# Antibody design against a DUF3892 domain-containing protein

The target, from a Betaproteobacteria bacterium, is a DUF3892 domain-containing protein, or possibly one domain of it: MSARRIKAVRTRRLKGNEEVTHLGEGPGSGYRWLSVREVIRAIEAGERFYIEAGSESLLLSVQKASDGRKSLAVGFEPSAELLLTLPRDPG

The starting antibody Fv: VH: EVKLEESGGGLVQPGGSMKLSCVASRFDSDLFNFNWVRQSPEKGLEWVAQILSKAHNYATHYAESVKGRFTISRDDSKSSVYLQMNNLRAEDTGIYYCTGNQFLNWGQGTLVTVSA VL: DIVMTQAAPSVPVTPGESVSISCRSSKSLLNPNYGNLLYWFLQRPGQSPQLLIYRASKRLSGVPDRFSGSGSGTAFTLRISRVEAEDVGVYYCMQRLETPYTFGAGTKLELK

In silico complex, binder last:
Amino acid sequence: MSARRIKAVRTRRLKGNEEVTHLGEGPGSGYRWLSVREVIRAIEAGERFYIEAGSESLLLSVQKASDGRKSLAVGFEPSAELLLTLPRDPG
Amino acid sequence: EVKLEESGGGLVQPGGSMKLSCVASRFDSDLFNFNWVRQSPEKGLEWVAQILSKAHNYATHYAESVKGRFTISRDDSKSSVYLQMNNLRAEDTGIYYCTGNQFLNWGQGTLVTVSA
Amino acid sequence: DIVMTQAAPSVPVTPGESVSISCRSSKSLLNPNYGNLLYWFLQRPGQSPQLLIYRASKRLSGVPDRFSGSGSGTAFTLRISRVEAEDVGVYYCMQRLETPYTFGAGTKLELK
Repeated sequence: MSARRIKAVRTRRLKGNEEVTHLGEGPGSGYRWLSVREVIRAIEAGERFYIEAGSESLLLSVQKASDGRKSLAVGFEPSAELLLTLPRDPG
Repeated sequence: EVKLEESGGGLVQPGGSMKLSCVASRFDSDLFNFNWVRQSPEKGLEWVAQILSKAHNYATHYAESVKGRFTISRDDSKSSVYLQMNNLRAEDTGIYYCTGNQFLNWGQGTLVTVSA
Repeated sequence: DIVMTQAAPSVPVTPGESVSISCRSSKSLLNPNYGNLLYWFLQRPGQSPQLLIYRASKRLSGVPDRFSGSGSGTAFTLRISRVEAEDVGVYYCMQRLETPYTFGAGTKLELK
């Protein structure tokens, strides 16, 4: 099964920090939008997602905090910070 | 965990040829880039060549010191990366490592000795 | 090519001491999207290099917190607090901003 490329994000501000809420895949302005929770469930079900960072493709993974909360991570980063390098709501 | 294992090193005379292999496991071949890095007492660690993933059309890059003499290639169906080395010189002597994305994964290395 | 300079070829240390290893680049390694593309490796005797610090200051999972990286642009430091015997080896910095990727000459950490 082919890996799915994330090309854009939707974000919100929470306590002054920008947080990713949705990940956009697919061509052009018609991106299919998935919530972070939906992507986490898809990764746990065996699907692969990635972003492009220069000449490298970085896989998304799921990490779990000590309190049980799940979040996305990019490549071997302990966070999803690199998702913020992606375009927002193109269009 | 990605694991890398090099093979194919040995003794060769100047002007000779040699092909190194690197077998990779548990990686996404569509998205994984590979590098060769060599090490010698005289020059330390030296990046040699890179081949990008299918997502980047298998683009290749070479250090100037090996351009035209070395060719990196890959066969994703065999989970393998190769370094064809032609017209070898004494300064090509060293341990050759296969490495992955962001130089996280390194094999154990294979020794290449170029000596008369 | 970007020249990476580690001025000290070796640093003697007593276990429990803290040490710093310096690395300088001939060009800024700061990428506006990804930060400083400077990497630190340890090569223990008889082993392959292993990544410790990526993007100048980020510790790879499993690396003890006594290792820390700092610096920006053209000047970088690896700090090792409370050095242990297992920390002995050669430390290399590397830039990943552009090909050809280049390494410093290495700094050997030796027990005194």

All structures are predictions, and each change is judged by computation rather than experiment. Numbering is sequential along each chain, and antibody residues are always marked heavy or light.

The site spans two stretches of the target. From R48 to L59, two strands and their connecting turn meet mainly CDR-H1 and CDR-H2. From F76 to T85, a loop and a helix present F76 to both chains and the acidic E77 and E81 to CDR-L2.

## 1. Heavy position 55

The first candidate changes A to N at heavy position 55, in CDR-H2, where alanine only grazes target E52 and S57. It scores above the starting design and becomes the parent sequence.

The asparagine hydrogen-bonds to target Y50. Reaching this strand probably outweighs the loss of heavy H56's bond to the target S55 backbone.

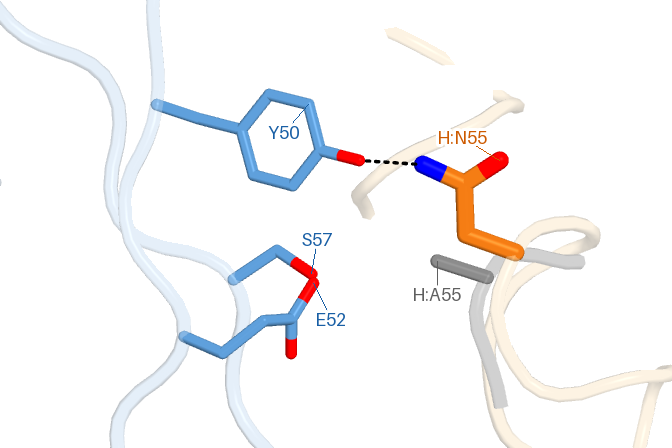
A to N at heavy position 55, with the old side chain gray, the new one orange, and target Y50, E52 and S57 blue. Throughout, dashed lines are the polar contacts of just the one model drawn; a bond that most other predictions lack is treated as absent in the text.

## 2. Heavy position 101

In CDR-H3, N to L at heavy position 101 replaces a residue resting against target E56. The result scores above the parent sequence and is carried forward.

Leucine merely brushes target F76, so the benefit may be indirect. Heavy N55 gains a hydrogen bond to target S57 and heavy H56 recovers its backbone bond, although other contacts go, including heavy D28's salt bridge to target R48.

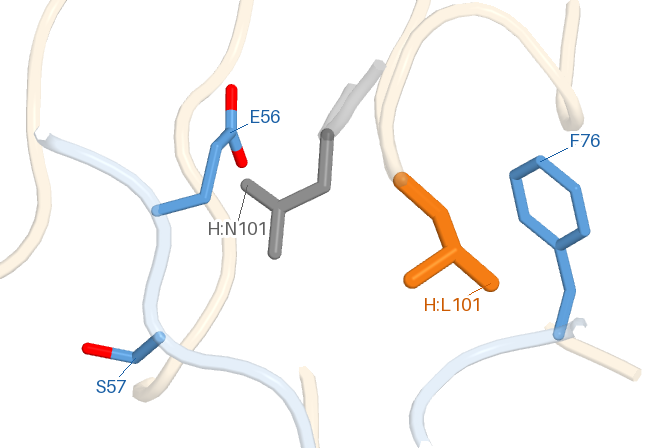
N to L at heavy position 101, with target E56, S57 and F76.

## 3. Heavy positions 28 and 104

D to T at heavy position 28 comes with L to P at heavy position 104. The old residues lie against target L59 and F76, respectively. Together the changes score above the parent sequence, and both are kept.

Threonine leans on target R48, while proline stays on target F76, now joined by heavy V2, F32 and F103. A fuller hydrophobic enclosure of that ring may explain the gain, though neither change can be credited alone.

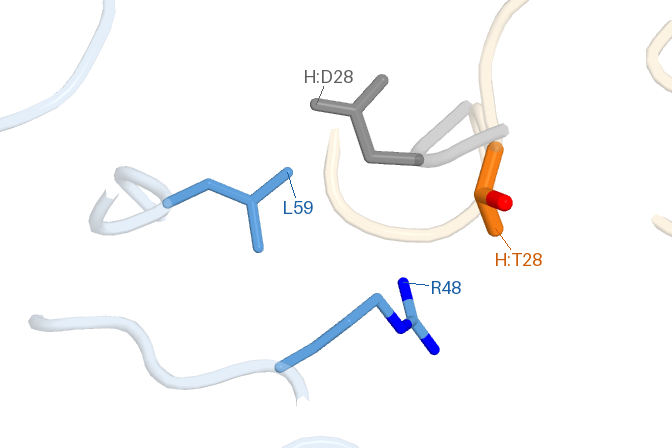
D to T at heavy position 28, with target R48 and L59.

## 4. Heavy position 55

N to Y at heavy position 55 replaces the amide that hydrogen-bonds to target Y50 and S57. This candidate scores below the parent sequence.

Tyrosine sits against target Y50 but makes neither bond, suggesting that ring packing is a poor substitute here.

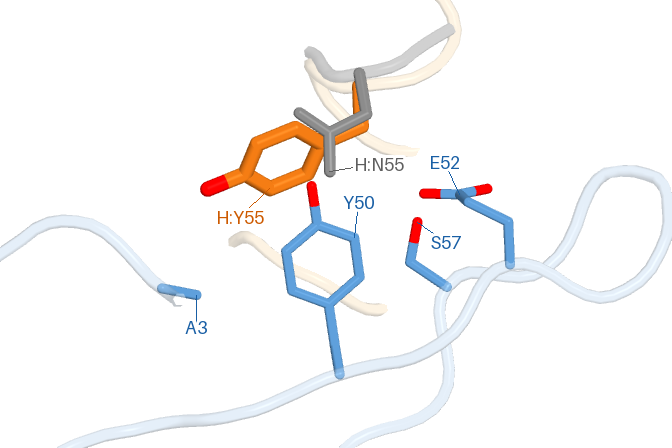
N to Y at heavy position 55, with target Y50, E52 and S57.

## 5. Light positions 55 and 61

This candidate pairs R to K at light position 55 with S to D at light position 61, both in CDR-L2. The arginine forms a salt bridge with target E77 and touches L82; the serine skims target P78. The pair scores far below the parent sequence.

Lysine keeps the bridge without the L82 contact, aspartate remains peripheral, and heavy N33 loses its bond to target E56. Lost packing or added negative charge near an acidic patch could each be responsible.

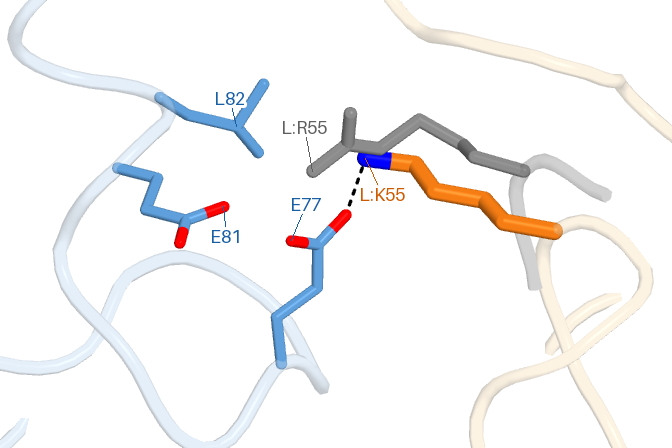
R to K at light position 55, with target E77, E81 and L82.

## 6. Light position 96

R to K at light position 96 alters the CDR-L3 residue that forms a salt bridge with target E56. It scores about level with the parent sequence, which stays in place.

Lysine preserves the bridge, so either cation seems adequate. Heavy N33 again loses its bond to target E56, making that loss an unlikely sole cause of the previous drop.

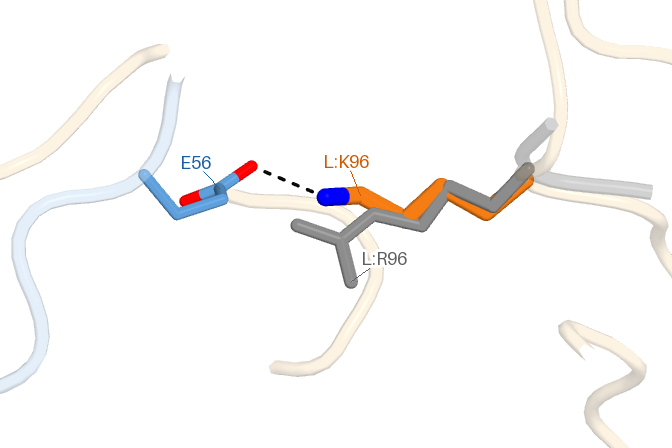
R to K at light position 96, with target E56.

## 7. Heavy position 55

With N to F at heavy position 55, the hydrogen-bond partner of target Y50 and S57 is exchanged again. The candidate scores far below the parent sequence.

Phenylalanine contacts target Y50 without either bond, and heavy L31 slips off target S57. A bulky ring probably fits this polar spot badly, especially without tyrosine's hydroxyl.

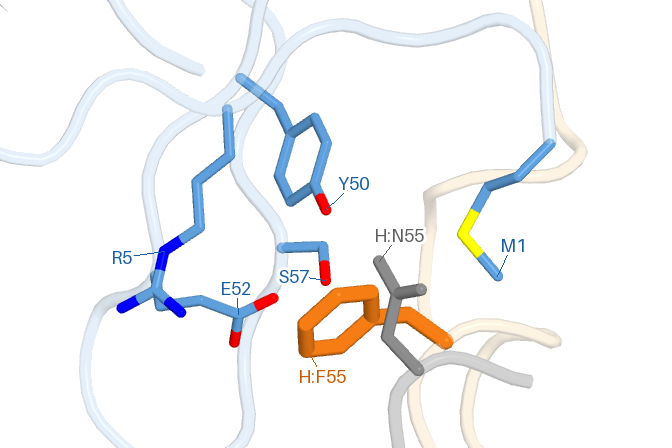
N to F at heavy position 55, with target Y50, E52 and S57.

## 8. Heavy position 31

In CDR-H1, L to K at heavy position 31 replaces a side chain nestled against target Y50, S57 and L59. This scores far below the parent sequence.

The lysine cannot be placed reliably, so contacts offer no explanation. Burying a charge on this largely hydrophobic patch would plausibly be costly.

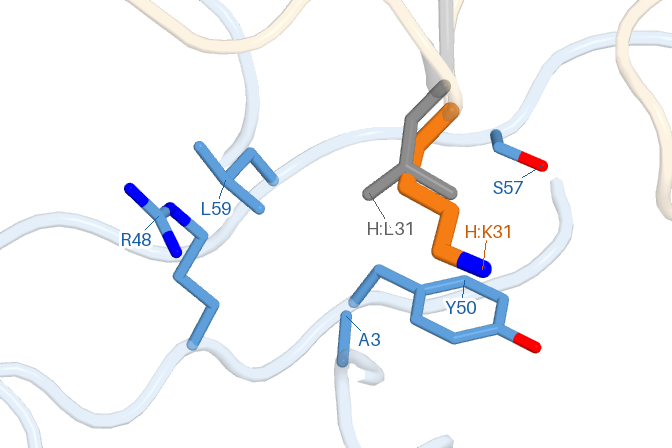
L to K at heavy position 31, with target Y50, S57 and L59.

## 9. Heavy position 33

Next is N to R at heavy position 33, where asparagine hydrogen-bonds to target E56 and the S55 backbone. The change scores far below the parent sequence.

Arginine bonds to target S55 and lies along E56 without forming a salt bridge, while heavy N55 loses its bond to target S57. The longer side chain may crowd the turn.

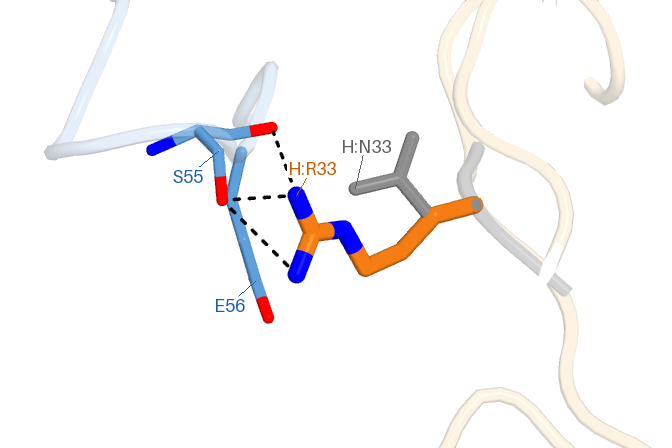
N to R at heavy position 33, with target S55 and E56.

## 10. Heavy position 56

Heavy H56, in CDR-H2, rests on target S55 and hydrogen-bonds to its backbone and to E52. Changing H to R at position 56 gives a candidate that scores below the parent sequence.

Arginine forms a salt bridge with target E52, but the backbone bond moves to G54. Histidine's fit to the turn apparently matters more than a full charge.

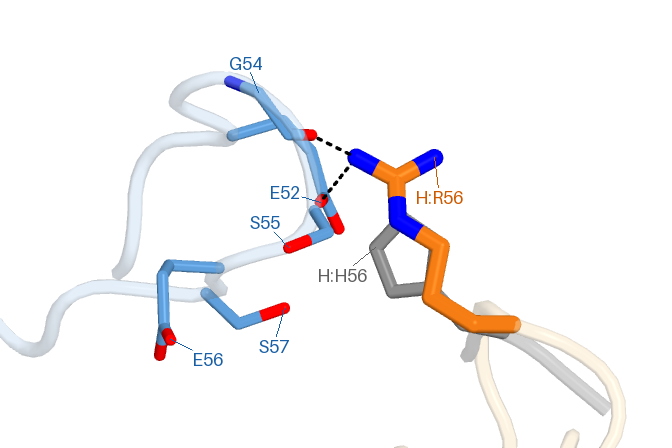
H to R at heavy position 56, with target E52, G54 and S55.

## 11. Heavy position 56

H to N at heavy position 56 replaces the same link between target E52 and S55. Asparagine scores below the parent sequence too.

It holds on to target S55 but loses E52, perhaps being too short to span both.

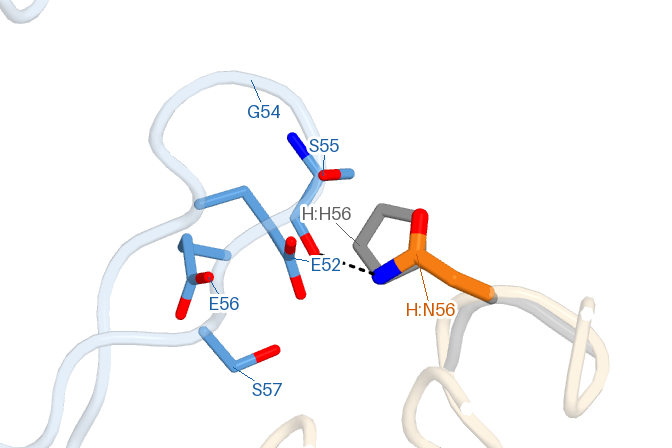
H to N at heavy position 56, with target E52, G54 and S55.

## 12. Heavy position 30 and light position 58

D to R at heavy position 30 accompanies K to H at light position 58. The old residues form salt bridges with target R48 and E81, respectively. The combination scores far below the parent sequence.

Arginine only brushes target M1, and histidine makes a hydrogen bond to E81. Losing the charge pairs probably explains the fall, though their shares cannot be separated.

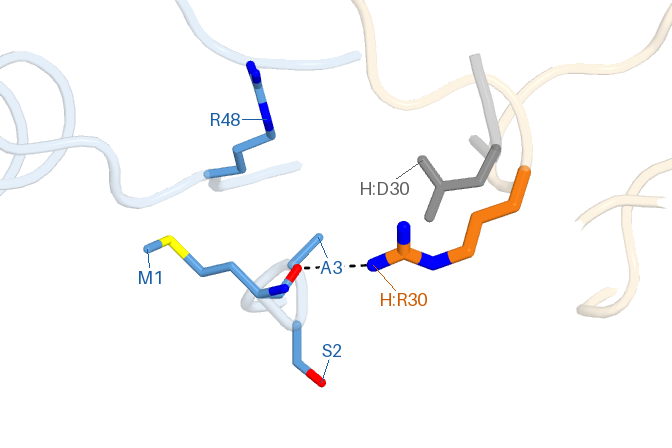
D to R at heavy position 30, with target M1 and R48.

## 13. Heavy position 31 and light position 34

Here L to M at heavy position 31 joins Y to T at light position 34, in CDR-L1. Leucine covers target Y50, S57 and L59; tyrosine touches target A53 and T85 and bonds to the G54 backbone. The candidate scores below the parent sequence.

Methionine trades target S57 for A3, threonine gives up tyrosine's contacts for target L82, and heavy N55 loses its bond to target Y50. Either change could account for the decline.

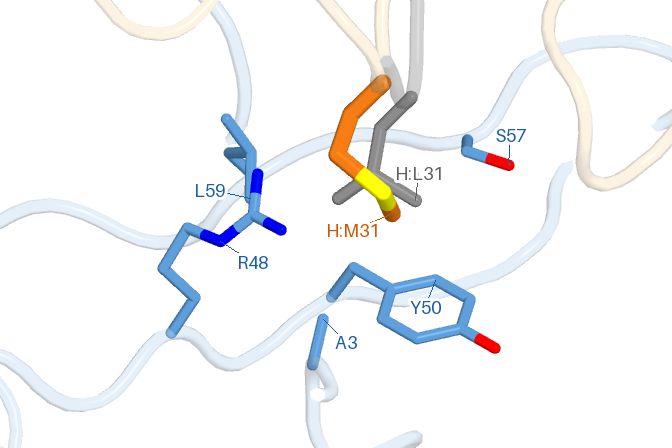
L to M at heavy position 31, with target A3, Y50, S57 and L59.

## 14. Heavy position 31 and light position 60

L to M at heavy position 31, over the same strand patch, now comes with L to G at light position 60, where leucine grazes target F76. This pairing scores below the parent sequence.

Glycine makes no lasting contact. Methionine shifts as before, and heavy N55 again loses its bond to target Y50, which casts suspicion on methionine without isolating it.

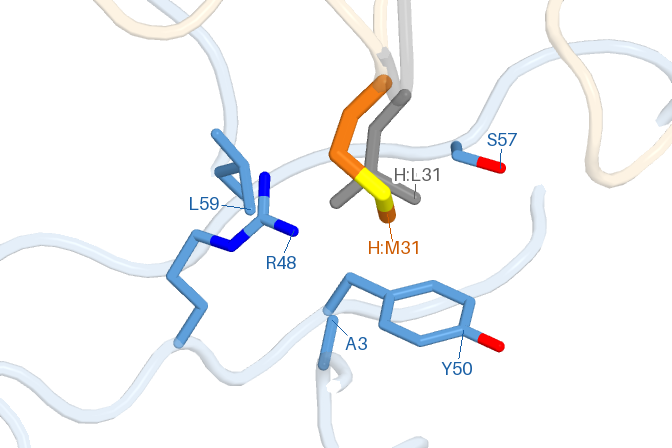
L to M at heavy position 31, with target A3, Y50, S57 and L59.

## 15. Light position 34

Y to W at light position 34 replaces the ring that meets target A53, T85 and the G54 backbone. The result scores below the parent sequence.

Tryptophan reaches target A53, L58 and L82 but lacks the backbone bond, and heavy N55 loses its bond to target S57. The new hydrophobic contact seems not to repay those losses.

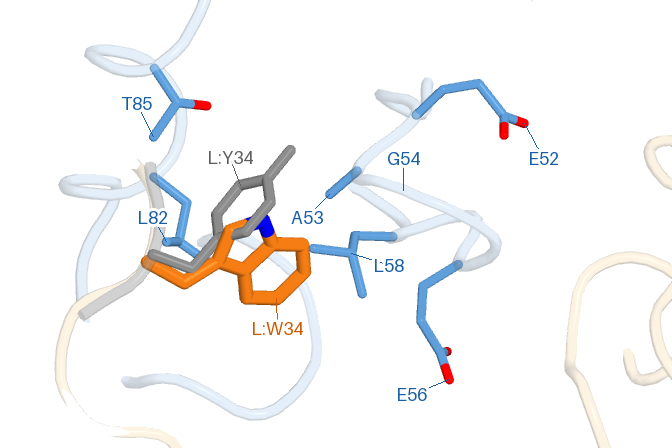
Y to W at light position 34, with target A53, G54, L58, L82 and T85.

## 16. Light position 55

R to H at light position 55 exchanges the residue that pairs with target E77 and lies against L82. It scores far below the parent sequence.

Histidine scarcely reaches target E77, probably being too short and mostly uncharged. Light Y54 gains a bond to that glutamate, but heavy L31 and N55 lose their hold on target S57.

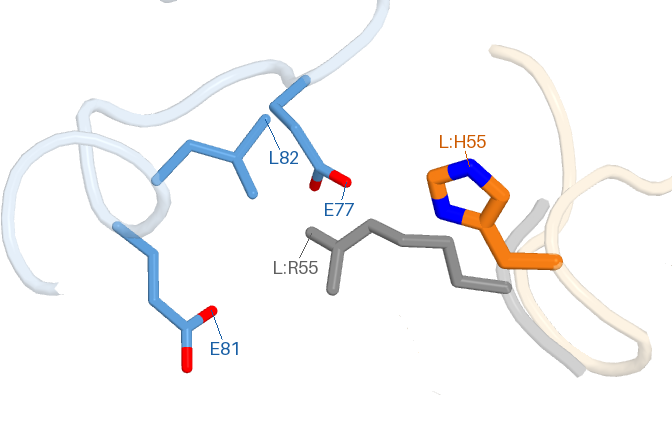
R to H at light position 55, with target E77, E81 and L82.

## The resulting design

Candidate 3 is the best overall and scores far above the start, with a confidently predicted interface. It carries D to T at position 28, A to N at 55, N to L at 101 and L to P at 104, all in the heavy chain.

Its sequence: VH: EVKLEESGGGLVQPGGSMKLSCVASRFTSDLFNFNWVRQSPEKGLEWVAQILSKNHNYATHYAESVKGRFTISRDDSKSSVYLQMNNLRAEDTGIYYCTGLQFPNWGQGTLVTVSA VL: DIVMTQAAPSVPVTPGESVSISCRSSKSLLNPNYGNLLYWFLQRPGQSPQLLIYRASKRLSGVPDRFSGSGSGTAFTLRISRVEAEDVGVYYCMQRLETPYTFGAGTKLELK

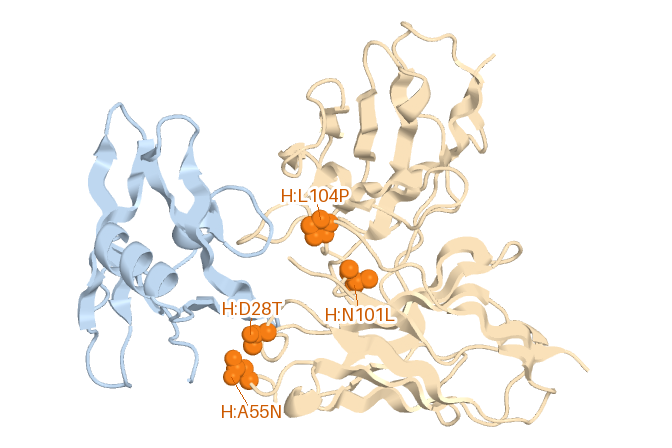
The whole final complex, with the target pale blue, the antibody pale orange, and side chains that differ from the start as orange spheres.

## What this target wants

Along the target's strands and turn, the predictions favor compact, well-placed side chains: heavy L31 on target Y50 and L59, heavy N55 bonding to target Y50 and S57, and heavy N33 and H56 holding the target S55 backbone. Light Y34 adds a ring that also bonds to the turn. Around target F76, they favor a hydrophobic enclosure of heavy V2, F32, F103 and P104.

The modelled charge pairs are heavy D30 with target R48, and light R55, K58 and R96 with target E77, E81 and E56, respectively; lysine also serves at light 96. The predictions argue against breaking those pairs, and against aromatic rings at heavy 55, lysine at heavy 31, arginine at heavy 33, arginine or asparagine at heavy 56, and tryptophan at light 34.